# Designing a nanobody against a tRNA ligase subunit

The target comes from the alpha subunit of Methanobrevibacter phenylalanine–tRNA ligase, the enzyme that attaches phenylalanine to its tRNA. The site spans loops, short strands and the edge of a helix.

Target sequence: MDDETLDFVRRSSYRQNVLKALEDNVLMPKEIAERSDIKTNHVSKVLSELKSKDLIEVLDDSVRKGRLYRLTDKGEEIVNKL

Starting nanobody: QVQLQESGGGLVQPGGSLRLSCAASGSISSDNLMGWYRQTPGNQRELVATIYLLRYINYADSLKGRFTISRENAENTVYLQMNSLKPEDTAIYYCKYIDVSYRHSPKSYWGQGTQVTVSS

Folding the sequences together gives this model.
Amino acid sequence: MDDETLDFVRRSSYRQNVLKALEDNVLMPKEIAERSDIKTNHVSKVLSELKSKDLIEVLDDSVRKGRLYRLTDKGEEIVNKL
Amino acid sequence: QVQLQESGGGLVQPGGSLRLSCAASGSISSDNLMGWYRQTPGNQRELVATIYLLRYINYADSLKGRFTISRENAENTVYLQMNSLKPEDTAIYYCKYIDVSYRHSPKSYWGQGTQVTVSS
């Protein structure tokens, strides 16, 4: 378990809400923004941050519009500790 | 290995309709995402619609209301109903199957594509 990554998530309600929105879900950024109560222009940055920490992944990297995201195993572990 | 067979493409007049089918066979996982993508010459493939099991359906914003993706109960076949077709919908339509039980590297498979041509 990575305490530094957990702290990274716990410092931002946006990060927490995005991860919770993806719990048991596969969603596009617009849906993530709606479920996380985050403006669409902010969700892209949060997704990039979470992806850089290996907490979420894109199911189909060949798609530039309408990318689908889900939690990784590491992301699920973090959500379970929130 | 997963094999995908698309059907239902063809030539249609503007305003017409087509229904595409994609049957998946082989090593089918219970946790999968299927979808339709399309490609015109000189452009990248773009998302048309995806369906995750029976729970979540996503469409490209520009195609909302005209296209409907569906999946019959627990079948490995997805359909794309395309209504009010326009010349700009002319493309090769590809079925995609993604085995999402794989973390970090979801395994994906493409069909051979079916041509849809919308012209007067």

All structures and outcomes here are computed rather than measured, so real binding may differ. Numbering is sequential along each chain. Mutated residues belong to the binder, and the residues they touch belong to the target. The starting design, our first lead, has no reliably predicted binding position.

## Round 1: Y56→K, N58→V

Q: Neither CDR2 residue has established contacts. Are Y56→K and N58→V an upgrade?

A: More of a predicted sidegrade, so the lead stays. K56 grazes D24 and N25, and V58 rests on M28 and L68, apparently to little benefit.

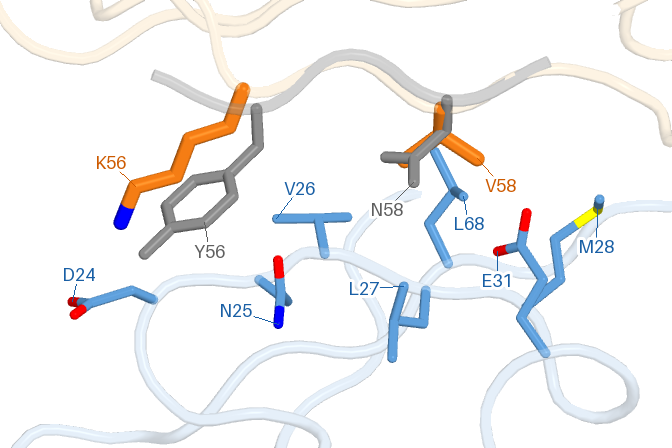
Y56→K and N58→V near target D24, N25, M28 and L68, with old side chains gray, new ones orange and target residues blue. Throughout, dashed lines are the polar contacts of just the one model drawn; only those that persist from model to model count as bonds in the text.

## Round 2: Y52→N, Y102→P

Q: These CDR2 and CDR3 tyrosines also lack established partners. Do Y52→N and Y102→P sacrifice binding strength?

A: Yes, predicted strength falls. The binder remains unplaced, so contacts cannot explain why.

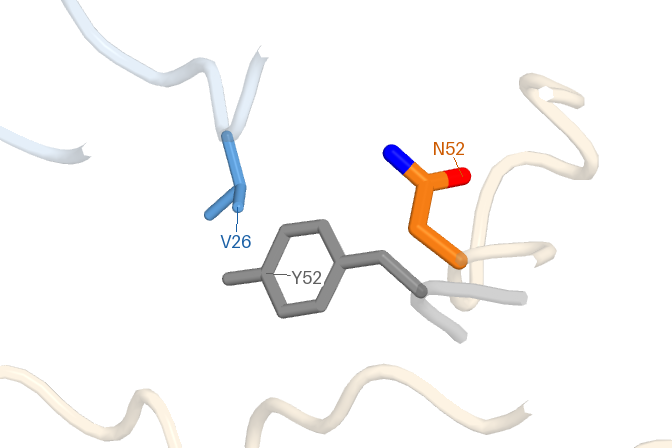
Y52→N near target V26.

## Round 3: T50→Y, N58→Y

Q: Both CDR2 positions are without defined contacts. Could you say whether T50→Y and N58→Y are favourable?

A: Yes, favourable in the prediction, and both carry forward. Y50 hydrogen-bonds to G66's backbone and packs against G66 and L68, while Y58 covers K65 and G66. Glycine's exposed backbone probably suits flat rings.

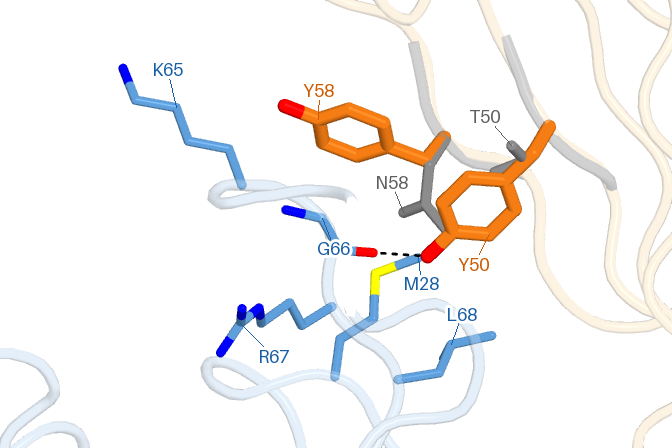
T50→Y and N58→Y near target K65, G66 and L68.

## Round 4: Y58→L, K96→Y

Q: Y58 covers K65 and G66, while CDR3's K96 salt-bridges D60 and hydrogen-bonds to S62. What is expected of Y58→L with K96→Y?

A: Binding is likely impaired relative to the current lead. The placement becomes uncertain, perhaps from losing the ring, the charge pair or both.

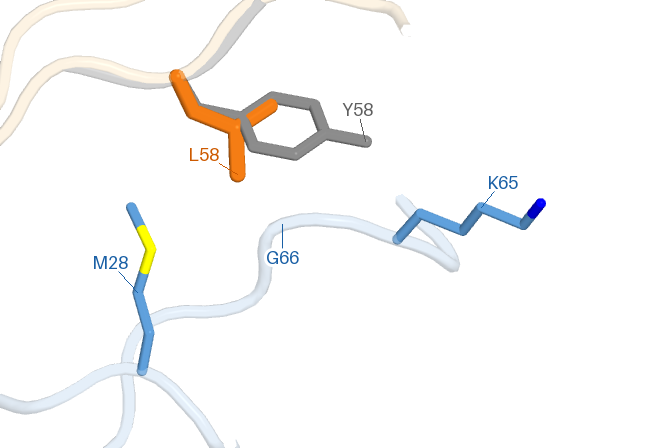
Y58→L near target M28, K65 and G66.

## Round 5: K96→R, R103→I

Q: K96 pairs with D60. CDR3's R103 salt-bridges D73 and E76 and hydrogen-bonds to L71's backbone. Assuming K96→R and R103→I, does binding drop?

A: Yes, it is predicted to drop, with no dependable placement. Isoleucine cannot pair with acids, and arginine at 96 may fit poorly despite keeping the charge.

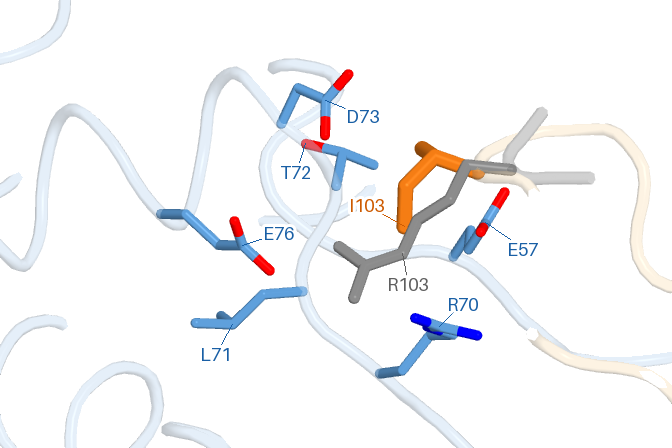
R103→I near target L71, D73 and E76.

## Round 6: L33→F, R55→K

Q: CDR1's L33 rests on L59, and CDR2's R55 brushes V26. Are L33→F and R55→K an upgrade?

A: No, a predicted downgrade. F33 packs against D60 and L68 instead, and K55 holds nothing steadily. Leaving hydrophobic L59 may be the cost.

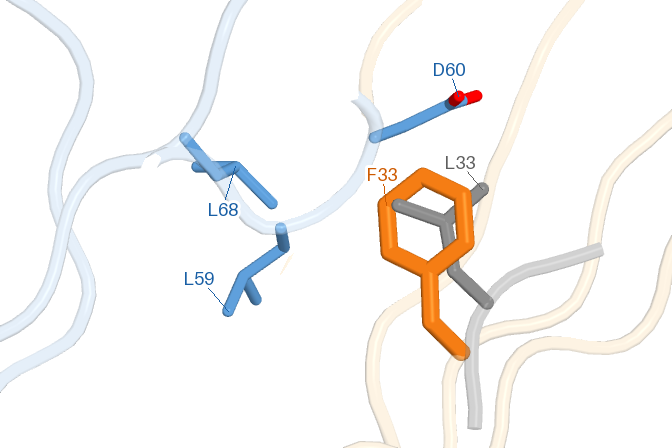
L33→F near target L59, D60 and L68.

## Round 7: I98→L, Y102→L

Q: In CDR3, I98 lies against D60 and Y102 grazes R70. Do I98→L and Y102→L sacrifice strength?

A: No, predicted strength is preserved, and the lead stays. Both leucines keep those contacts. Binder R103 gains target T72 while binder Y37 loses target V63, possibly an even trade.

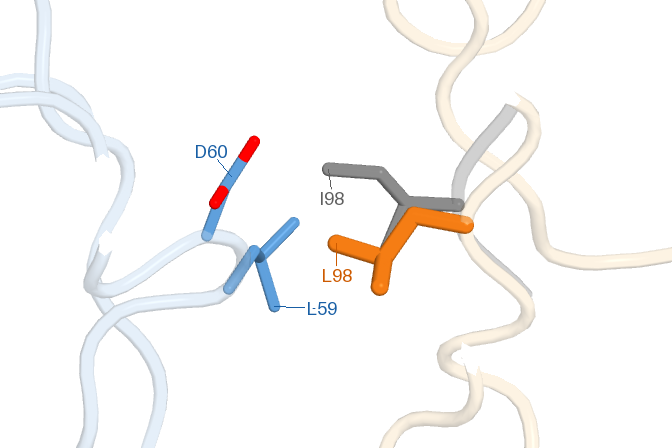
I98→L near target L59 and D60.

## Round 8: L33→R, Y58→M

Q: L33 touches L59, and Y58 covers K65 and G66. Are L33→R and Y58→M favourable?

A: No, strongly unfavourable in the prediction. No clear placement survives, plausibly because a charge meets a hydrophobic patch while a ring disappears.

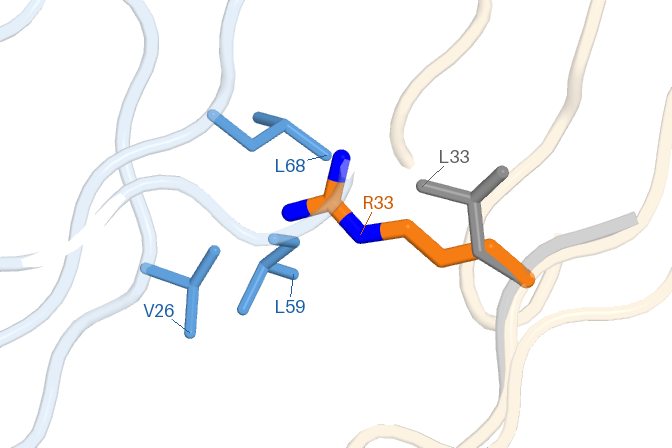
L33→R near target V26, L59 and L68.

## Round 9: L33→R, Y58→E, R103→H

Q: These residues hold L59, the K65–G66 loop and the D73/E76 acids, respectively. What is expected of L33→R, Y58→E and R103→H?

A: Binding is likely impaired, and the nanobody sits differently. R33 hydrogen-bonds to V26's backbone but nears the target's positive R35, E58 touches K30, and H103 packs and hydrogen-bonds at D24. These apparently cannot replace the earlier contacts.

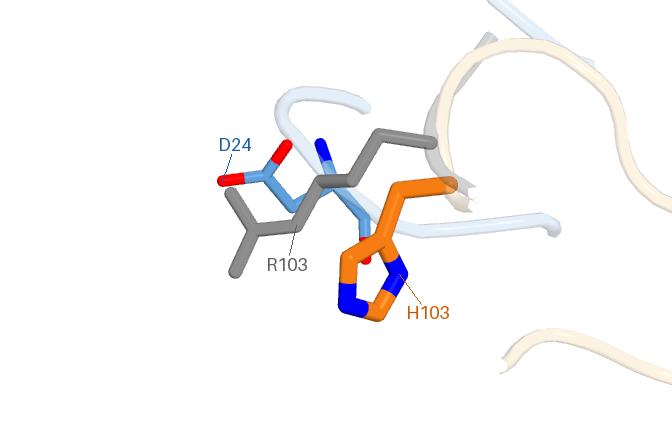
R103→H near target D24.

## Round 10: Y52→W, P106→I

Q: Y52 nestles among V26, L59 and L68, and CDR3's P106 skims L59. Assuming Y52→W and P106→I, does binding drop?

A: Yes, it is predicted to drop, and the placement turns doubtful. Tryptophan may crowd this hydrophobic cluster, though its effect is not isolated.

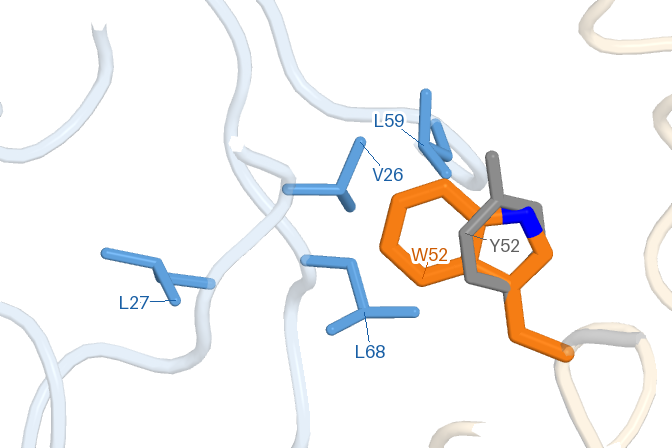
Y52→W near target V26, L59 and L68.

## Round 11: V100→I, Y102→W

Q: CDR3's V100 packs against L59 and makes a backbone hydrogen bond to R70, which Y102 grazes. Are V100→I and Y102→W an upgrade?

A: No, a predicted downgrade. I100 keeps both contacts and W102 adds a backbone hydrogen bond to R70, so the contacts leave this unexplained.

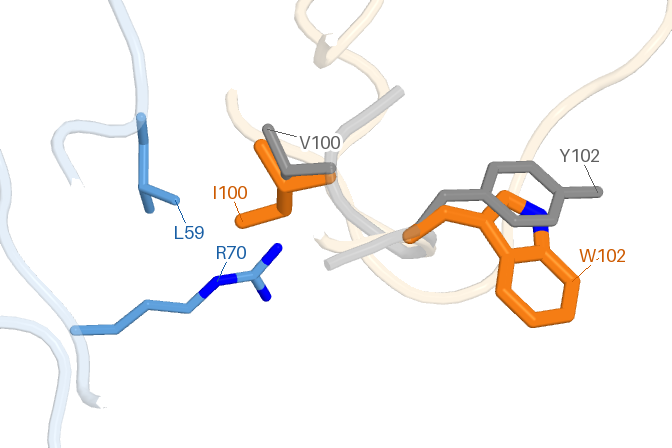
V100→I and Y102→W near target L59 and R70.

## Round 12: Y50→T, L54→T, Y56→K

Q: In CDR2, Y50 holds G66 and L68, and L54 has no steady partner. Y56 hydrogen-bonds to V26's backbone and touches M28, E31 and L68. Do Y50→T, L54→T and Y56→K sacrifice strength?

A: Yes, predicted strength falls sharply, with no reliable placement. Removing both rings probably strips away much of CDR2's packing.

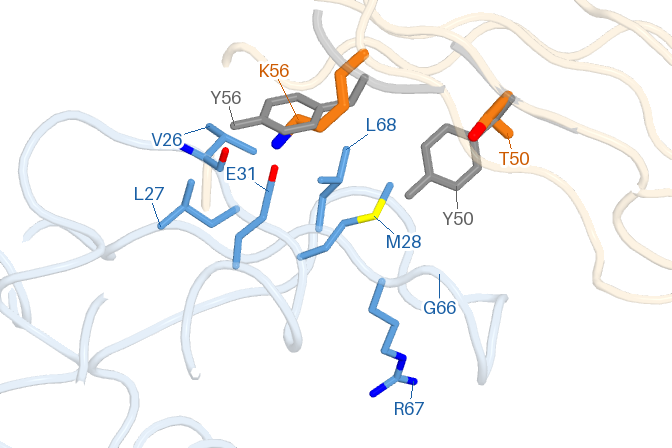
Y50→T and Y56→K near target V26, M28, G66 and L68.

## Round 13: L33→D, Y52→F, Y58→Q

Q: L33 and Y52 meet the hydrophobic patch around L59, and Y58 covers K65 and G66. Are L33→D, Y52→F and Y58→Q favourable?

A: No, strongly unfavourable in the prediction, and the binder loses its defined position. Aspartate likely suits that patch poorly, but any of these mutations could contribute.

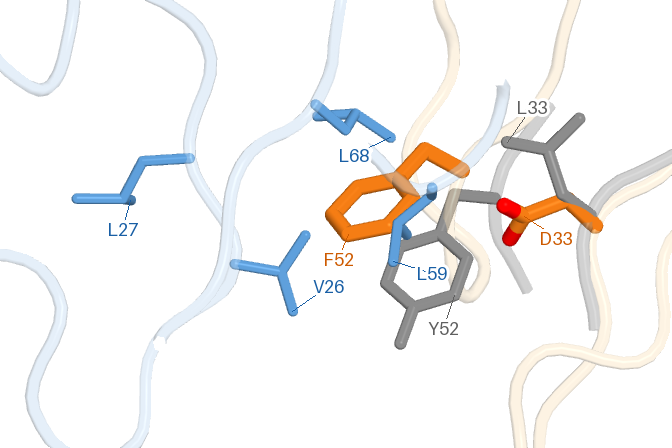
L33→D and Y52→F near target V26, L59 and L68.

## Round 14: R55→D, Y58→H

Q: R55 only brushes V26, while Y58 lies over K65 and G66. What is expected of R55→D with Y58→H?

A: Binding is likely much impaired, with no trustworthy placement. Histidine may cover the loop poorly, or the charge reversal may hurt.

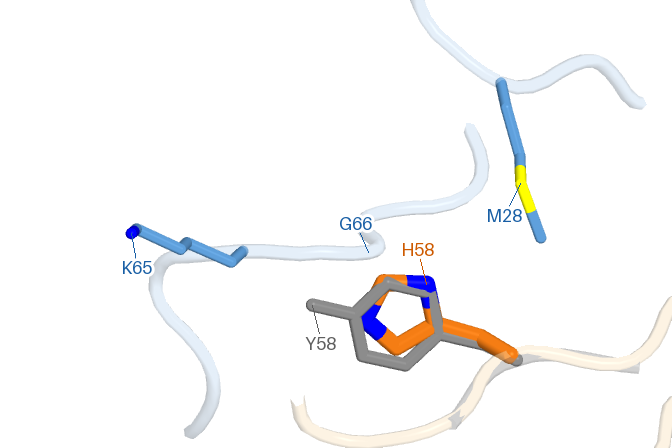
Y58→H near target M28, K65 and G66.

## Round 15: H104→G, P106→L

Q: In CDR3, H104's backbone hydrogen-bonds to E57, and P106 skims L59. Assuming H104→G and P106→L, does binding drop?

A: No, it is predicted to rise, and both carry forward. G104 keeps the bond, L106 packs against E57 and L59, and binder R103 gains target T72. Leucine's reach and glycine's flexibility may seat the loop more closely.

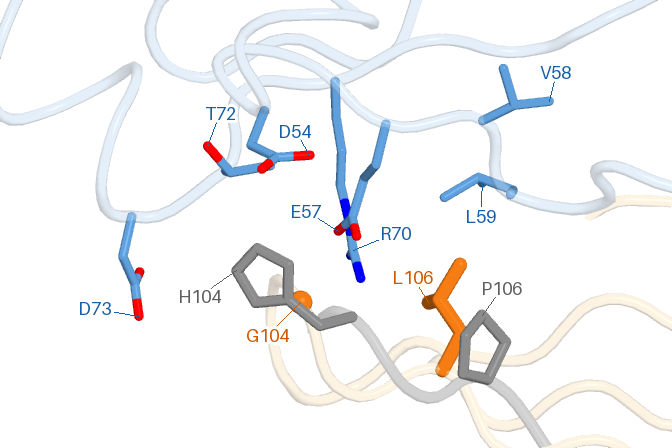
H104→G and P106→L near target E57, L59 and T72.

## Round 16: L54→R, V100→G

Q: L54 has no steady partner, while V100 touches L59 and bonds to R70. Are L54→R and V100→G an upgrade?

A: Yes, a predicted upgrade, and both are kept. R54 stays free, and G100 retains only the backbone bond. Binder Y58 gains target M28, while binder Y37 loses its hydrogen bond to target S62. The contacts give no clear reason for the gain.

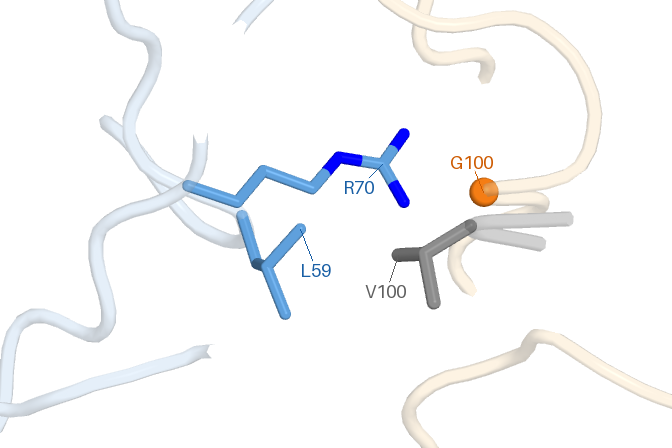
V100→G near target L59 and R70.

## Round 17: Y102→T, G104→R

Q: Y102 grazes R70, and G104's backbone bonds to E57. Do Y102→T and G104→R sacrifice strength?

A: Yes, predicted strength falls. T102 gains a backbone hydrogen bond to R70, but R104 merely brushes E57 and D73, and binder R103 leaves target T72. Arginine's bulk may displace the loop.

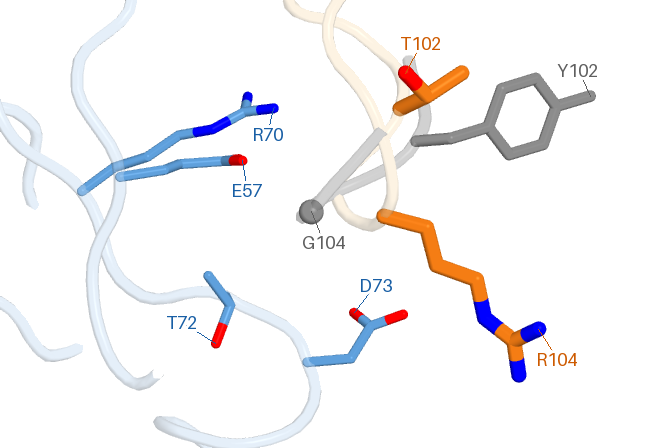
Y102→T and G104→R near target E57, R70, T72 and D73.

## Round 18: R55→T, S101→A, Y102→D

Q: R55 and CDR3's S101 have no steady partners, and Y102 grazes R70. Are R55→T, S101→A and Y102→D favourable?

A: Yes, favourable in the prediction, and all are kept. T55 and A101 stay free, and D102 sits near like-charged D73. Binder Y52 gains a hydrogen bond to target R70, which may outweigh that repulsion.

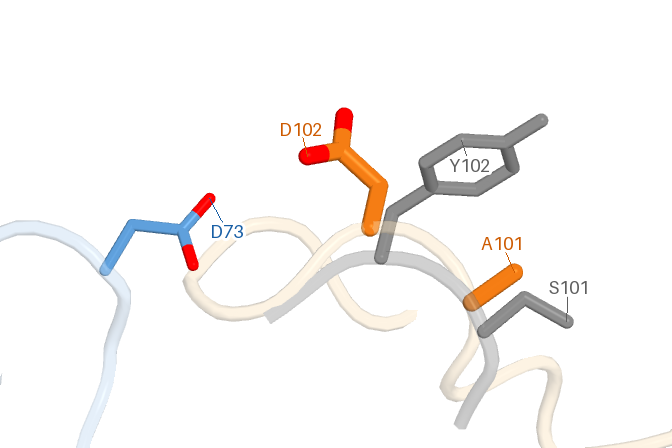
S101→A and Y102→D near target D73.

## What this target wants

The best design combines rounds 3, 15, 16 and 18. It is predicted to bind far better than the start, with a confidently modelled interface.

Final nanobody: QVQLQESGGGLVQPGGSLRLSCAASGSISSDNLMGWYRQTPGNQRELVAYIYLRTYIYYADSLKGRFTISRENAENTVYLQMNSLKPEDTAIYYCKYIDGADRGSLKSYWGQGTQVTVSS

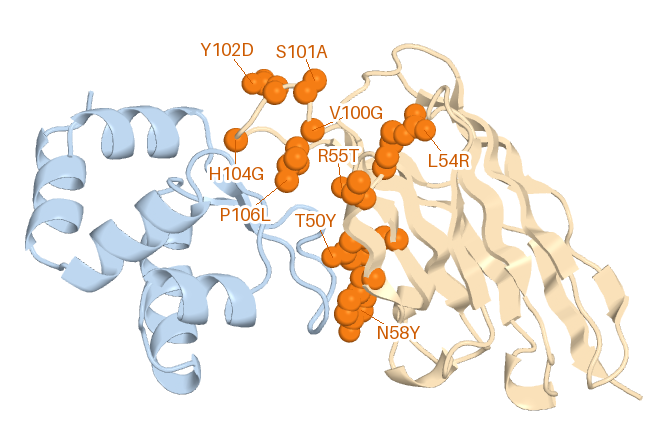
The final complex, with the target pale blue, the binder pale orange and side chains that differ from the start as orange spheres.

Mutations always came in groups, so individual credit remains inferred. The predictions favour binder tyrosines at 50, 52, 56 and 58, covering target V26, M28, L59, L68 and the K65–G66 loop. They also favour binder leucines at 33 and 106 and an aliphatic side chain at 98.

Complementary charges surround this packing. Binder K96 pairs with target D60, and binder R103 with target D73 and E76, while binder D31 and D61 meet target R70 and K65. Glycines at binder 100 and 104 suffice for backbone bonds to target R70 and E57.

The predictions discourage replacing those tyrosines, putting a charge at binder 33, altering binder K96 or R103, and adding bulk at binder 100 or 104.